# Substitutions in a minibinder against a YtkA-like protein

Our target is a YtkA-like domain-containing protein from Methylocystis.

Target sequence: MPKKHMQLARGALLALLLFDAGQARAAIDDYTFELVQSALKRGQGVIDVRLIHKPDGKLVSDAVIFAIRLDMAPDGMEAMTSAIESTRASQPGLYRFKVDLTDEGRWRVSLAAKLQGEIGTLQNRLVFRVTR

Starting binder: MSDDTFTVEEVEINGEEYTFYIQGDEVIVQKADKDDPDKIYSILFSLEDDDTFPERSDGASKEQFKENIEEIYEVIREYKSR

The predicted pose of the binder on its target:
């Protein structure tokens, strides 16, 4: 656990660490959710996501997802939302939701989570297709 | 303390078990549905906000926490005072 006053390498840090400010990204950006299902049928269903620490490919099981949204923004219908409910996962690193997929087309699930040991909020948007 | 680890507290409020995940100035509060233990409700609270539902909470969770919201804030404020 890093302490509040963790120090950067001092003298040269400004010139190099500020080079192309795009290099200064938060550690939270090293994580991503991946959708397990690529397609679902219309009606009530289940989606699963895995949480991955990208640099080492390991699954992360100690996140708390606190906000979720399901809509049809990929088909241009962002205001068309539907029910999505968090459920208790049975496997480490897997996060499960019950969903109600009211229409065929492309859907997006949006997630916000806090991760053990990381400052900030992980936010991802994942797209999948719903068919008849 | 700018500690980035969760402190986890389990609290019973009016016969229901709540889990509080405390990280810095933020608190996630979770509970299971009374009838379906696999169904989970969560809301992120900030210790900076008083007595209102956060903008990022979903509607189903807001409904589930509504009757105990004052007690939930009492727990949050007690932790803040430490």
């Amino acid at each position: 656990m890093p302490k509040k006053h963790m120090q950067l390498a001092r003298g040269a840090l400004l010139a190099l660490l500020l080079f192309d400010a795009g290099q200064a990204r938060a550690a939270i950006d090293d994580y991503t959710f991946e959708l397990v299902q690529s397609a679902l049928k219309r009606g009530q269903g289940v989606i699963d996501v895995r949480l991955i620490h990208k640099p080492d490919g390991k699954l992360v099981s100690d996140a708390v997802i606190f906000a979720i949204r399901l809509d049809m923004a990929p088909d241009g219908m962002e205001a068309m939302t539907s029910a999505i409910e968090s459920t208790r996962a049975s496997q480490p690193g897997l996060y499960r939701f019950k969903v109600d997929l009211t229409d065929e087309g492309r859907w997006r699930v949006s997630l916000a989570a806090k991760l053990q040991g990381e400052i900030g909020t992980l936010q991802n948007r994942l797209v999948f297709r719903v068919t008849r | 303390m700018s500690d980035d680890t969760f402190t986890v507290e389990e609290v019973e409020i009016n016969g229901e078990e709540y889990t509080f995940y405390i990280q810095g100035d933020e608190v996630i509060v979770q509970k299971a549905d009374k009838d379906d233990p696999d169904k989970i409700y969560s809301i992120l609270f900030s210790l900076e906000d008083d007595d209102t539902f956060p903008e990022r909470s979903d509607g189903a969770s807001k409904e589930q926490f509504k009757e105990n919201i004052e007690e939930i804030y009492e727990v949050i404020r007690e932790y803040k005072s430490r």

Every structure and outcome here is computed rather than measured, with each effect drawn from a comparison of predicted interfaces.

## Strand 4 and the N-terminal loop

We begin with S46→V in the binder's strand 4, where the serine makes no steady contact with the target. Once the valine is in place, the binder is predicted to bind about as before, so the starting design remains our baseline. V46 finds no lasting partner either. The pose shifts, and binder Q23 trades a hydrogen bond to the backbone of target L115 for one to target K114.

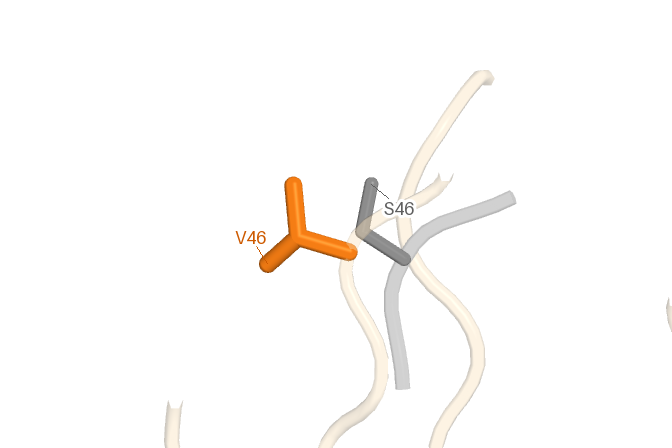
The S46→V site, with no target residue near enough to draw; close-ups show old side chains in gray, new ones in orange and target residues in blue. These views use one predicted model apiece and draw its polar contacts as dashes; the discussion ignores those that don't recur across predictions.

Now take two loop substitutions, F6→N and R56→K. F6 lies against target V64, K114, L115 and Q116, with a backbone hydrogen bond to Q116, while R56 only grazes target A67. Benchmarked against the baseline, this mutant ranks lower for predicted binding and is dropped. Its pose is too uncertain to interpret, but I suspect position 6, since a small amide offers little of the ring's nonpolar surface.

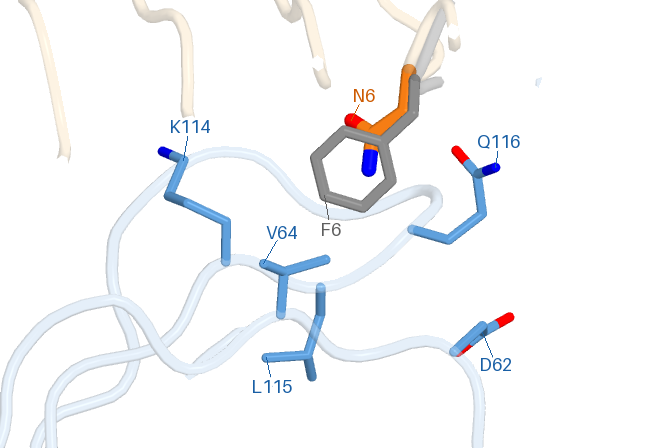
F6→N laid onto the earlier pose, beside target D62, V64, K114, L115 and Q116.

The next mutant pairs F6→L, at that same ring, with Q30→E in strand 3, where the glutamine brushes target V64 and I65. It falls far short of the baseline in predicted binding, and again no reliable pose emerges. Leucine may be a poor substitute for a broad, flat ring, although the new charge at position 30 could also be responsible.

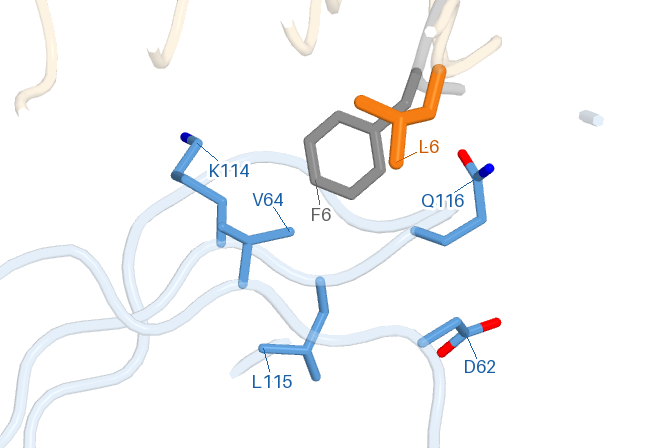
F6→L laid onto the earlier pose, beside target D62, V64, K114, L115 and Q116.

## The helix and the loops

S61→E replaces a serine in the binder's helix 1 that has no regular target partner. With this substitution, predicted binding is essentially unchanged, and we keep the baseline. The pose moves, but the glutamate stays clear of the target, which probably explains why its charge matters so little.

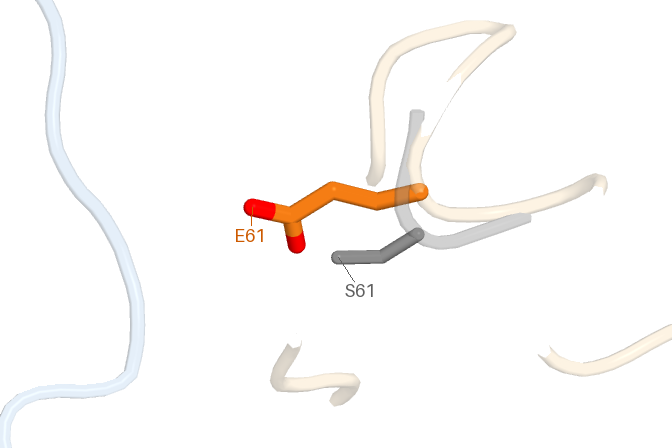
S61→E with the old binder laid onto the new pose, and no target residue near enough to draw.

Consider D4→T together with I40→Q. Binder D4 makes a backbone-to-backbone hydrogen bond with target G117 and rests on G117, E118 and I119. I40, in strand 4, bonds the same way with target S86 and packs against S86, T87 and R88. This mutant ranks about level with the baseline for predicted binding, and we leave it behind. In a shifted pose, T4 preserves the aspartate's contacts, while Q40 only skims S86 and T87. The contacts do not explain why that loss costs so little.

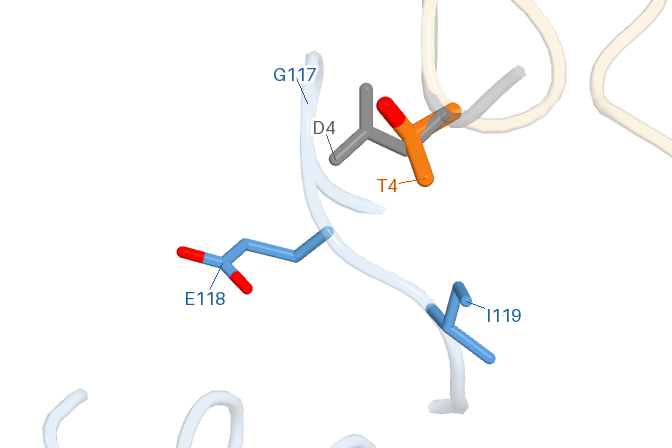
D4→T beside target G117, E118 and I119, with the old binder laid onto the new pose.

Here is the binder carrying D4→N and F6→A, which alter the residue on target G117 and the ring on target V64. It is predicted to underperform the baseline by a wide margin and yields no trustworthy pose. Alanine removes the ring entirely, which seems more disruptive than exchanging an acid for its amide, though this pair cannot separate the two.

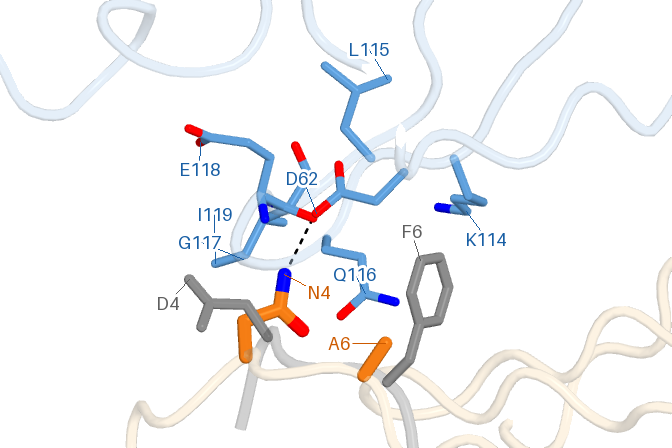
D4→N and F6→A with target D62 and residues K114 through I119.

R56→A, on its own, trims the loop arginine that grazes target A67. The binder is expected to bind much as it did, so the baseline stands. A56 has no steady contact, suggesting that the arginine contributes little. That strengthens our suspicion of position 6 in the earlier F6→N, R56→K mutant.

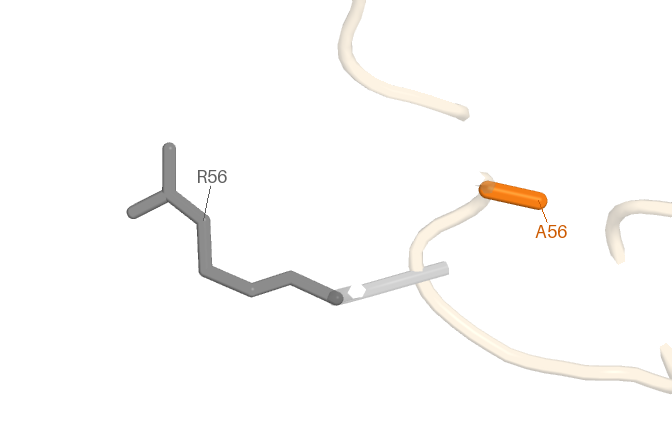
R56→A with the old binder laid onto the new pose, and no target residue near enough to draw.

Next come D4→S and D51→E. D4 sits on the target loop from G117 to I119, and D51 is a loop residue without a steady target contact. Against the baseline, the mutant ranks higher for predicted binding, and it becomes our new baseline. S4 keeps the backbone bond and the packing on G117 and E118, loses I119, and adds a hydrogen bond to the G117 backbone. A small hydroxyl may suit this spot, and it removes a negative charge near target E118. E51 remains out of contact, so serine is the likelier cause, though it is not tested alone.

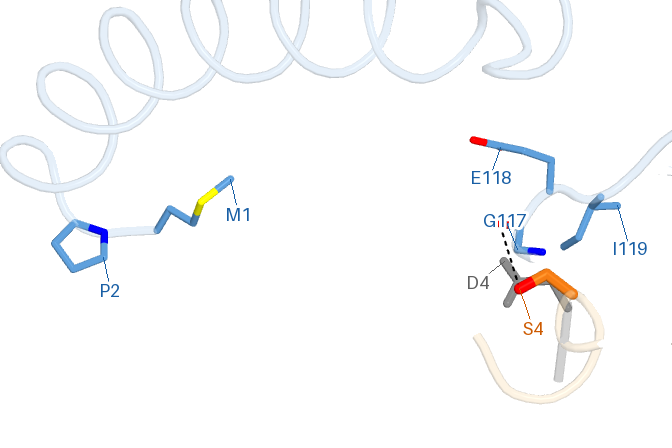
D4→S with target M1, P2, G117, E118 and I119.

## The sheet and the residues around it

We turn to I28→F and I40→M. I28, in strand 3, packs against target V64, F66 and K114, and I40 lies along target S86 to R88. With both substitutions in place, the binder is predicted to bind far more loosely, and we discard them. There is no dependable pose to inspect. Since position 40 has already accepted glutamine in another pair, crowding by the ring at 28 is a reasonable guess.

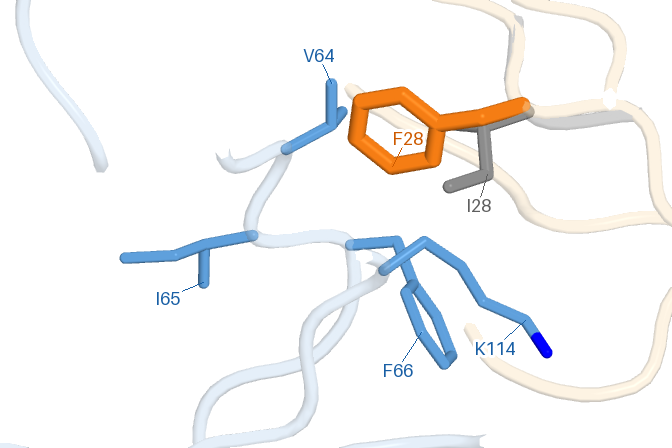
I28→F laid onto the earlier pose, beside target V64, I65, F66 and K114.

Now we combine S4→T with Q23→N. S4 holds target G117, while Q23 reaches from strand 2 to hydrogen-bond with the backbone of target L115 and E118. Compared with the baseline, this mutant ranks lower for predicted binding and is set aside. T4 retains the serine's bonds and also touches I119, but N23 has no steady contact. Asparagine has the same amide on a chain one carbon shorter, so lost reach is the likely problem.

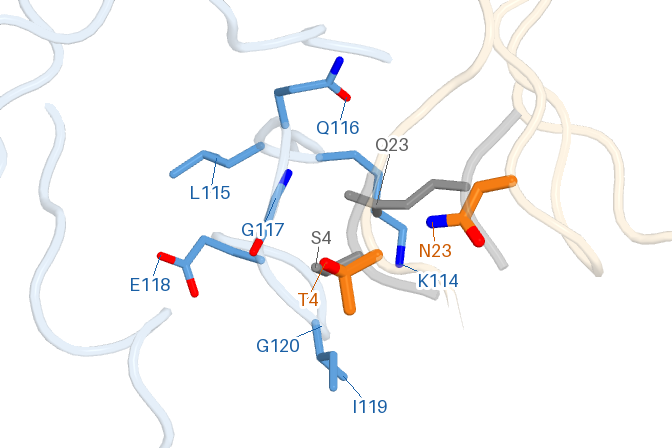
S4→T and Q23→N with target residues K114 through G120.

This binder carries Q23→S and S57→F, changing that same glutamine and a loop serine that just brushes target A67. It trails the baseline in predicted binding, so neither substitution stays. F57 does pack against target A67 and I68, but S23 loses the backbone bonds. A short side chain again seems unable to span the gap, and whatever the new ring offers does not make up the difference.

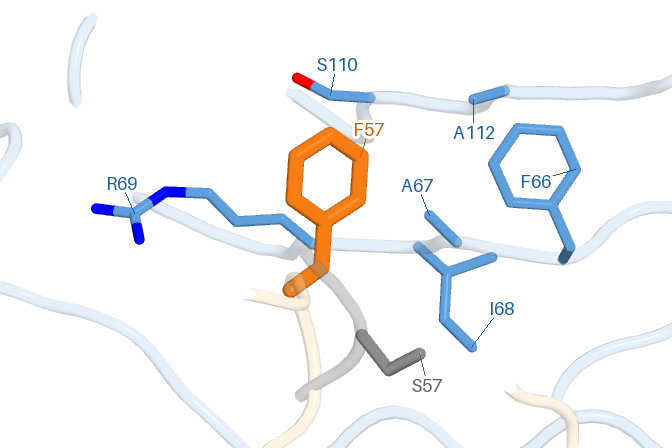
S57→F with target F66, A67, I68, R69, S110 and A112.

F6→K changes only the ring that lies on target V64 and K114 to Q116. With lysine there, the binder is predicted to bind much more weakly, and the baseline holds. K6 touches and hydrogen-bonds to Q116 alone. The pose shifts, S4 loses its backbone bond to target G117 and its packing on E118, and Q23 lets go of target L115. Here the effect belongs to position 6, and the ring appears to seat its neighbors as well as itself.

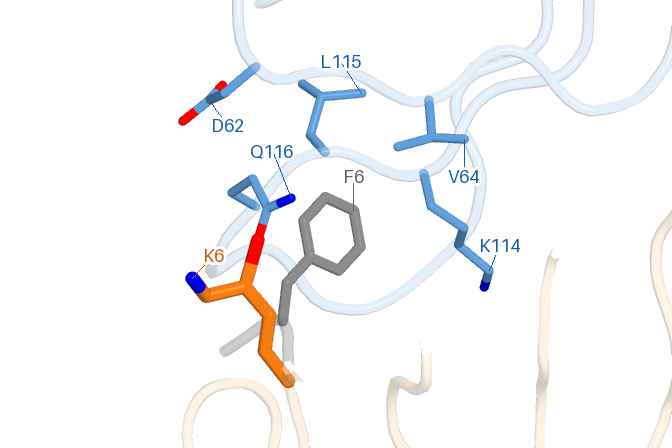
F6→K with target D62, V64, K114, L115 and Q116.

## Around target K98 and K114

K39→T replaces a binder loop lysine that packs against target E85 and forms a salt bridge with it. The mutant ranks above the baseline for predicted binding, so we carry T39 forward. Threonine still rests on E85 and, in place of the salt bridge, hydrogen-bonds to target K98. Exposed salt bridges are often worth little, and removing a positive charge near K98 may help too.

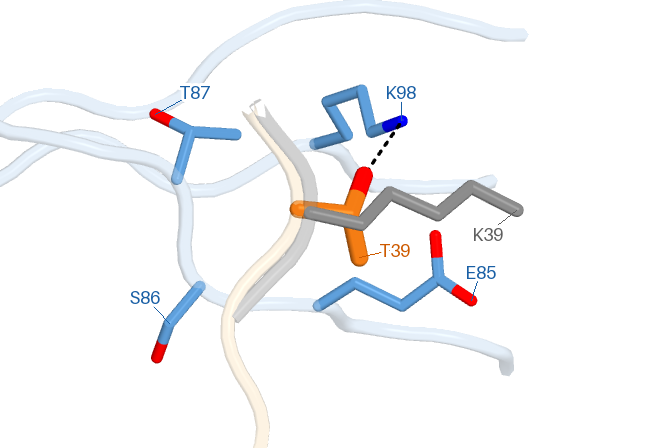
K39→T with target E85, S86, T87 and K98.

Here we have T5→D with I28→V. The loop residue T5 lightly touches target Q116 and G117, and I28 contacts target V64, F66 and K114. This binder is predicted to outperform the baseline and takes its place. D5 hydrogen-bonds to Q116, while V28 keeps V64 and F66 but withdraws from K114, which now bonds to binder Q23. The new polar contacts or the smaller side chain could be responsible, and we cannot divide the credit.

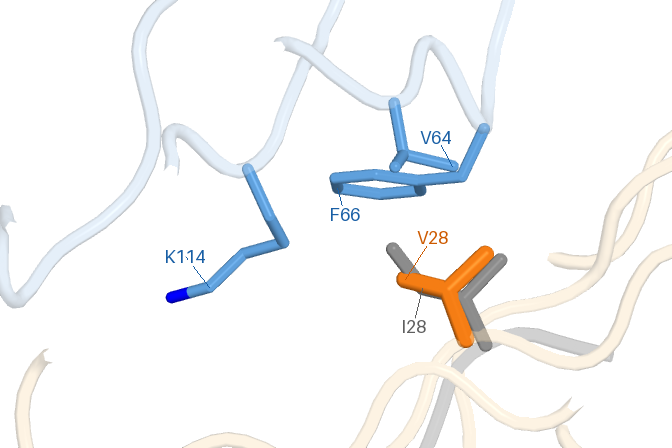
I28→V with target V64, F66 and K114.

We try S61→E again on this baseline, where the helix serine still has no steady target contact. Once it is made, predicted binding stays about the same, and we retain the serine. As before, the glutamate engages nothing on the target.

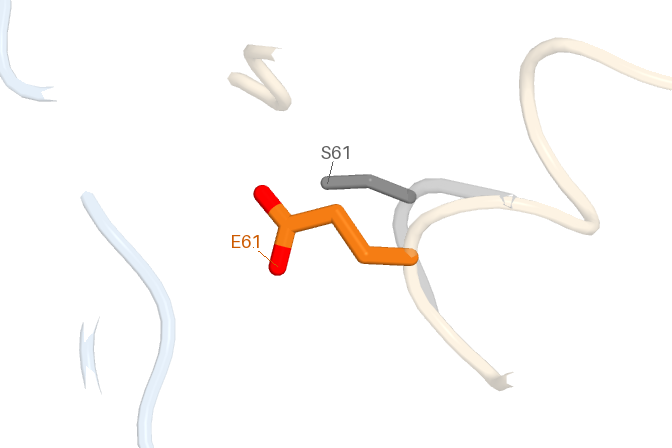
S61→E, with no target residue near enough to draw.

## The face of the sheet and its edges

S42→R changes a strand 4 serine that, in the current baseline, packs on target F66 and hydrogen-bonds to the backbone of target I65. The mutant ranks roughly even for predicted binding and is not kept. R42 preserves both contacts and adds target V64, while binder Q23 loses its bond to target K114. The flexible arginine seems to fit, perhaps with gain and loss cancelling.

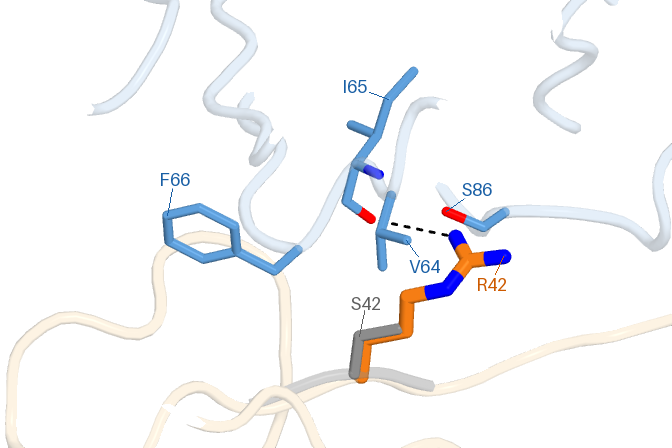
S42→R with target V64, I65, F66 and S86.

Now look at Q23→I with E26→Y. Q23 hydrogen-bonds to target K114 and the backbone of L115 and E118, and E26, in strand 3, forms a salt bridge with K114. This binder lags far behind the baseline in predicted binding, so we drop it. Both new side chains merely pack against K114. The pose shifts, separating D5 from target Q116 and I40 from target T87. Nonpolar contact apparently cannot replace this polar network, though the two losses are not tested separately.

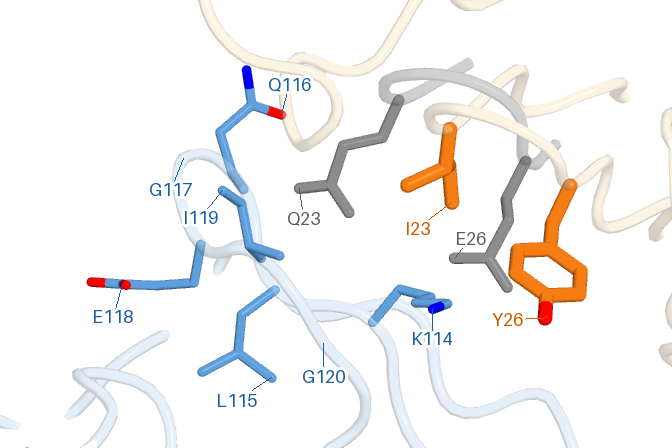
Q23→I and E26→Y with target residues K114 through G120.

D3→E lengthens a binder loop residue at the very margin of target I119. With glutamate there, the binder is expected to bind as before, and the baseline is unchanged. E3 makes the same glancing contact, so the extra carbon seems to bring nothing useful within reach.

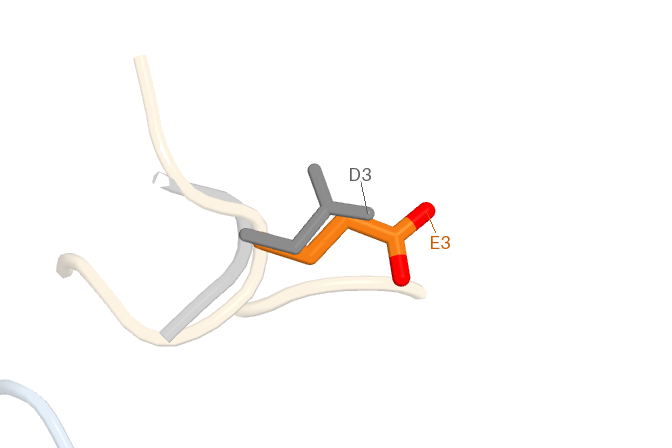
D3→E, with no target residue near enough to draw.

Take S42→F and L44→M, both in strand 4. Both original residues touch target F66, and S42 also bonds to the backbone of target I65. Set against the baseline, the mutant ranks lower for predicted binding and is left out. F42 packs on target V64, F66 and S86 but lacks the I65 bond, while M44 stays on F66. The pose shifts and D5 loses target Q116. Since arginine fits at 42, rigidity or the missing bond is a likelier cause than size, though methionine may contribute.

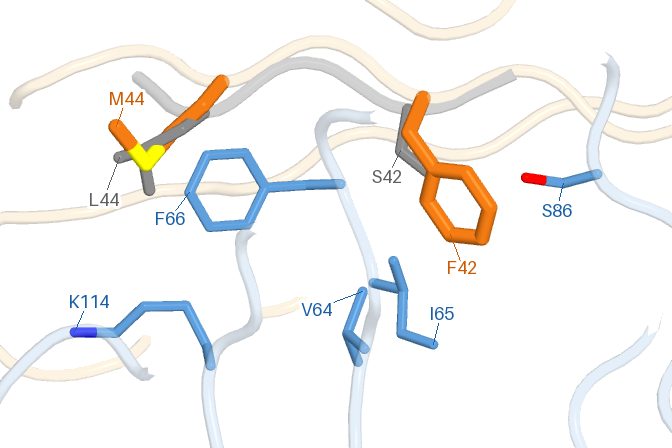
S42→F and L44→M with target V64, I65, F66, S86 and K114.

## What this target wants

The best design overall carries D4→S, T5→D, I28→V, K39→T and D51→E. It ranks far above the start for predicted binding, and its interface is modelled with confidence.

Final binder: MSDSDFTVEEVEINGEEYTFYIQGDEVVVQKADKDDPDTIYSILFSLEDDETFPERSDGASKEQFKENIEEIYEVIREYKSR

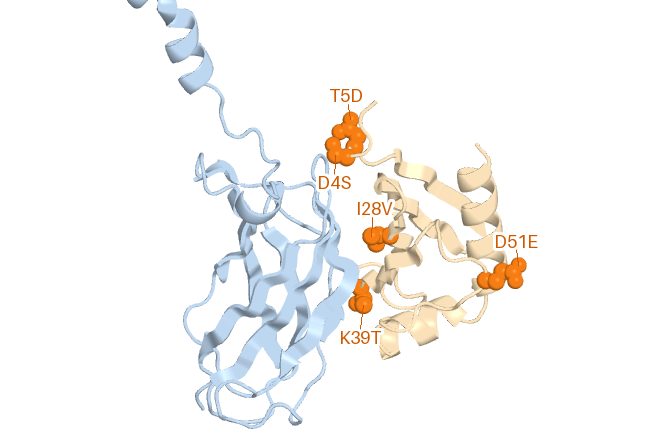
The whole final complex, with the target in pale blue, the binder in pale orange and side chains that differ from the start as orange spheres.

The predictions favor a nonpolar center on target V64 and F66. Binder F6 is its clearest anchor, since every mutant that replaces it fares worse. Y21, V28 and L44 complete the patch, with a compact branched residue preferred at 28 and serine or arginine at 42, where both bond to the target's I65 backbone.

Along target K114 to I119, the predictions favor polar side chains of the right length: a small hydroxyl at binder position 4, aspartate at 5, glutamine at 23 and glutamate at 26, although this evidence comes from paired substitutions. On the other flank, they favor threonine over lysine at 39, beside the salt bridge from binder D36 to target K98. Binder P37, D38 and I40 make backbone bonds to target R88 and S86, though the contacts at 40 appear forgiving.

The predictions argue against removing the ring at 6, shortening Q23 or trading the polar partners of target K114 for nonpolar packing, and more tentatively against rings at 28 or 42. The substitutions tried alone at binder positions 3, 46, 56 and 61, at or beyond the rim of the interface, make little predicted difference.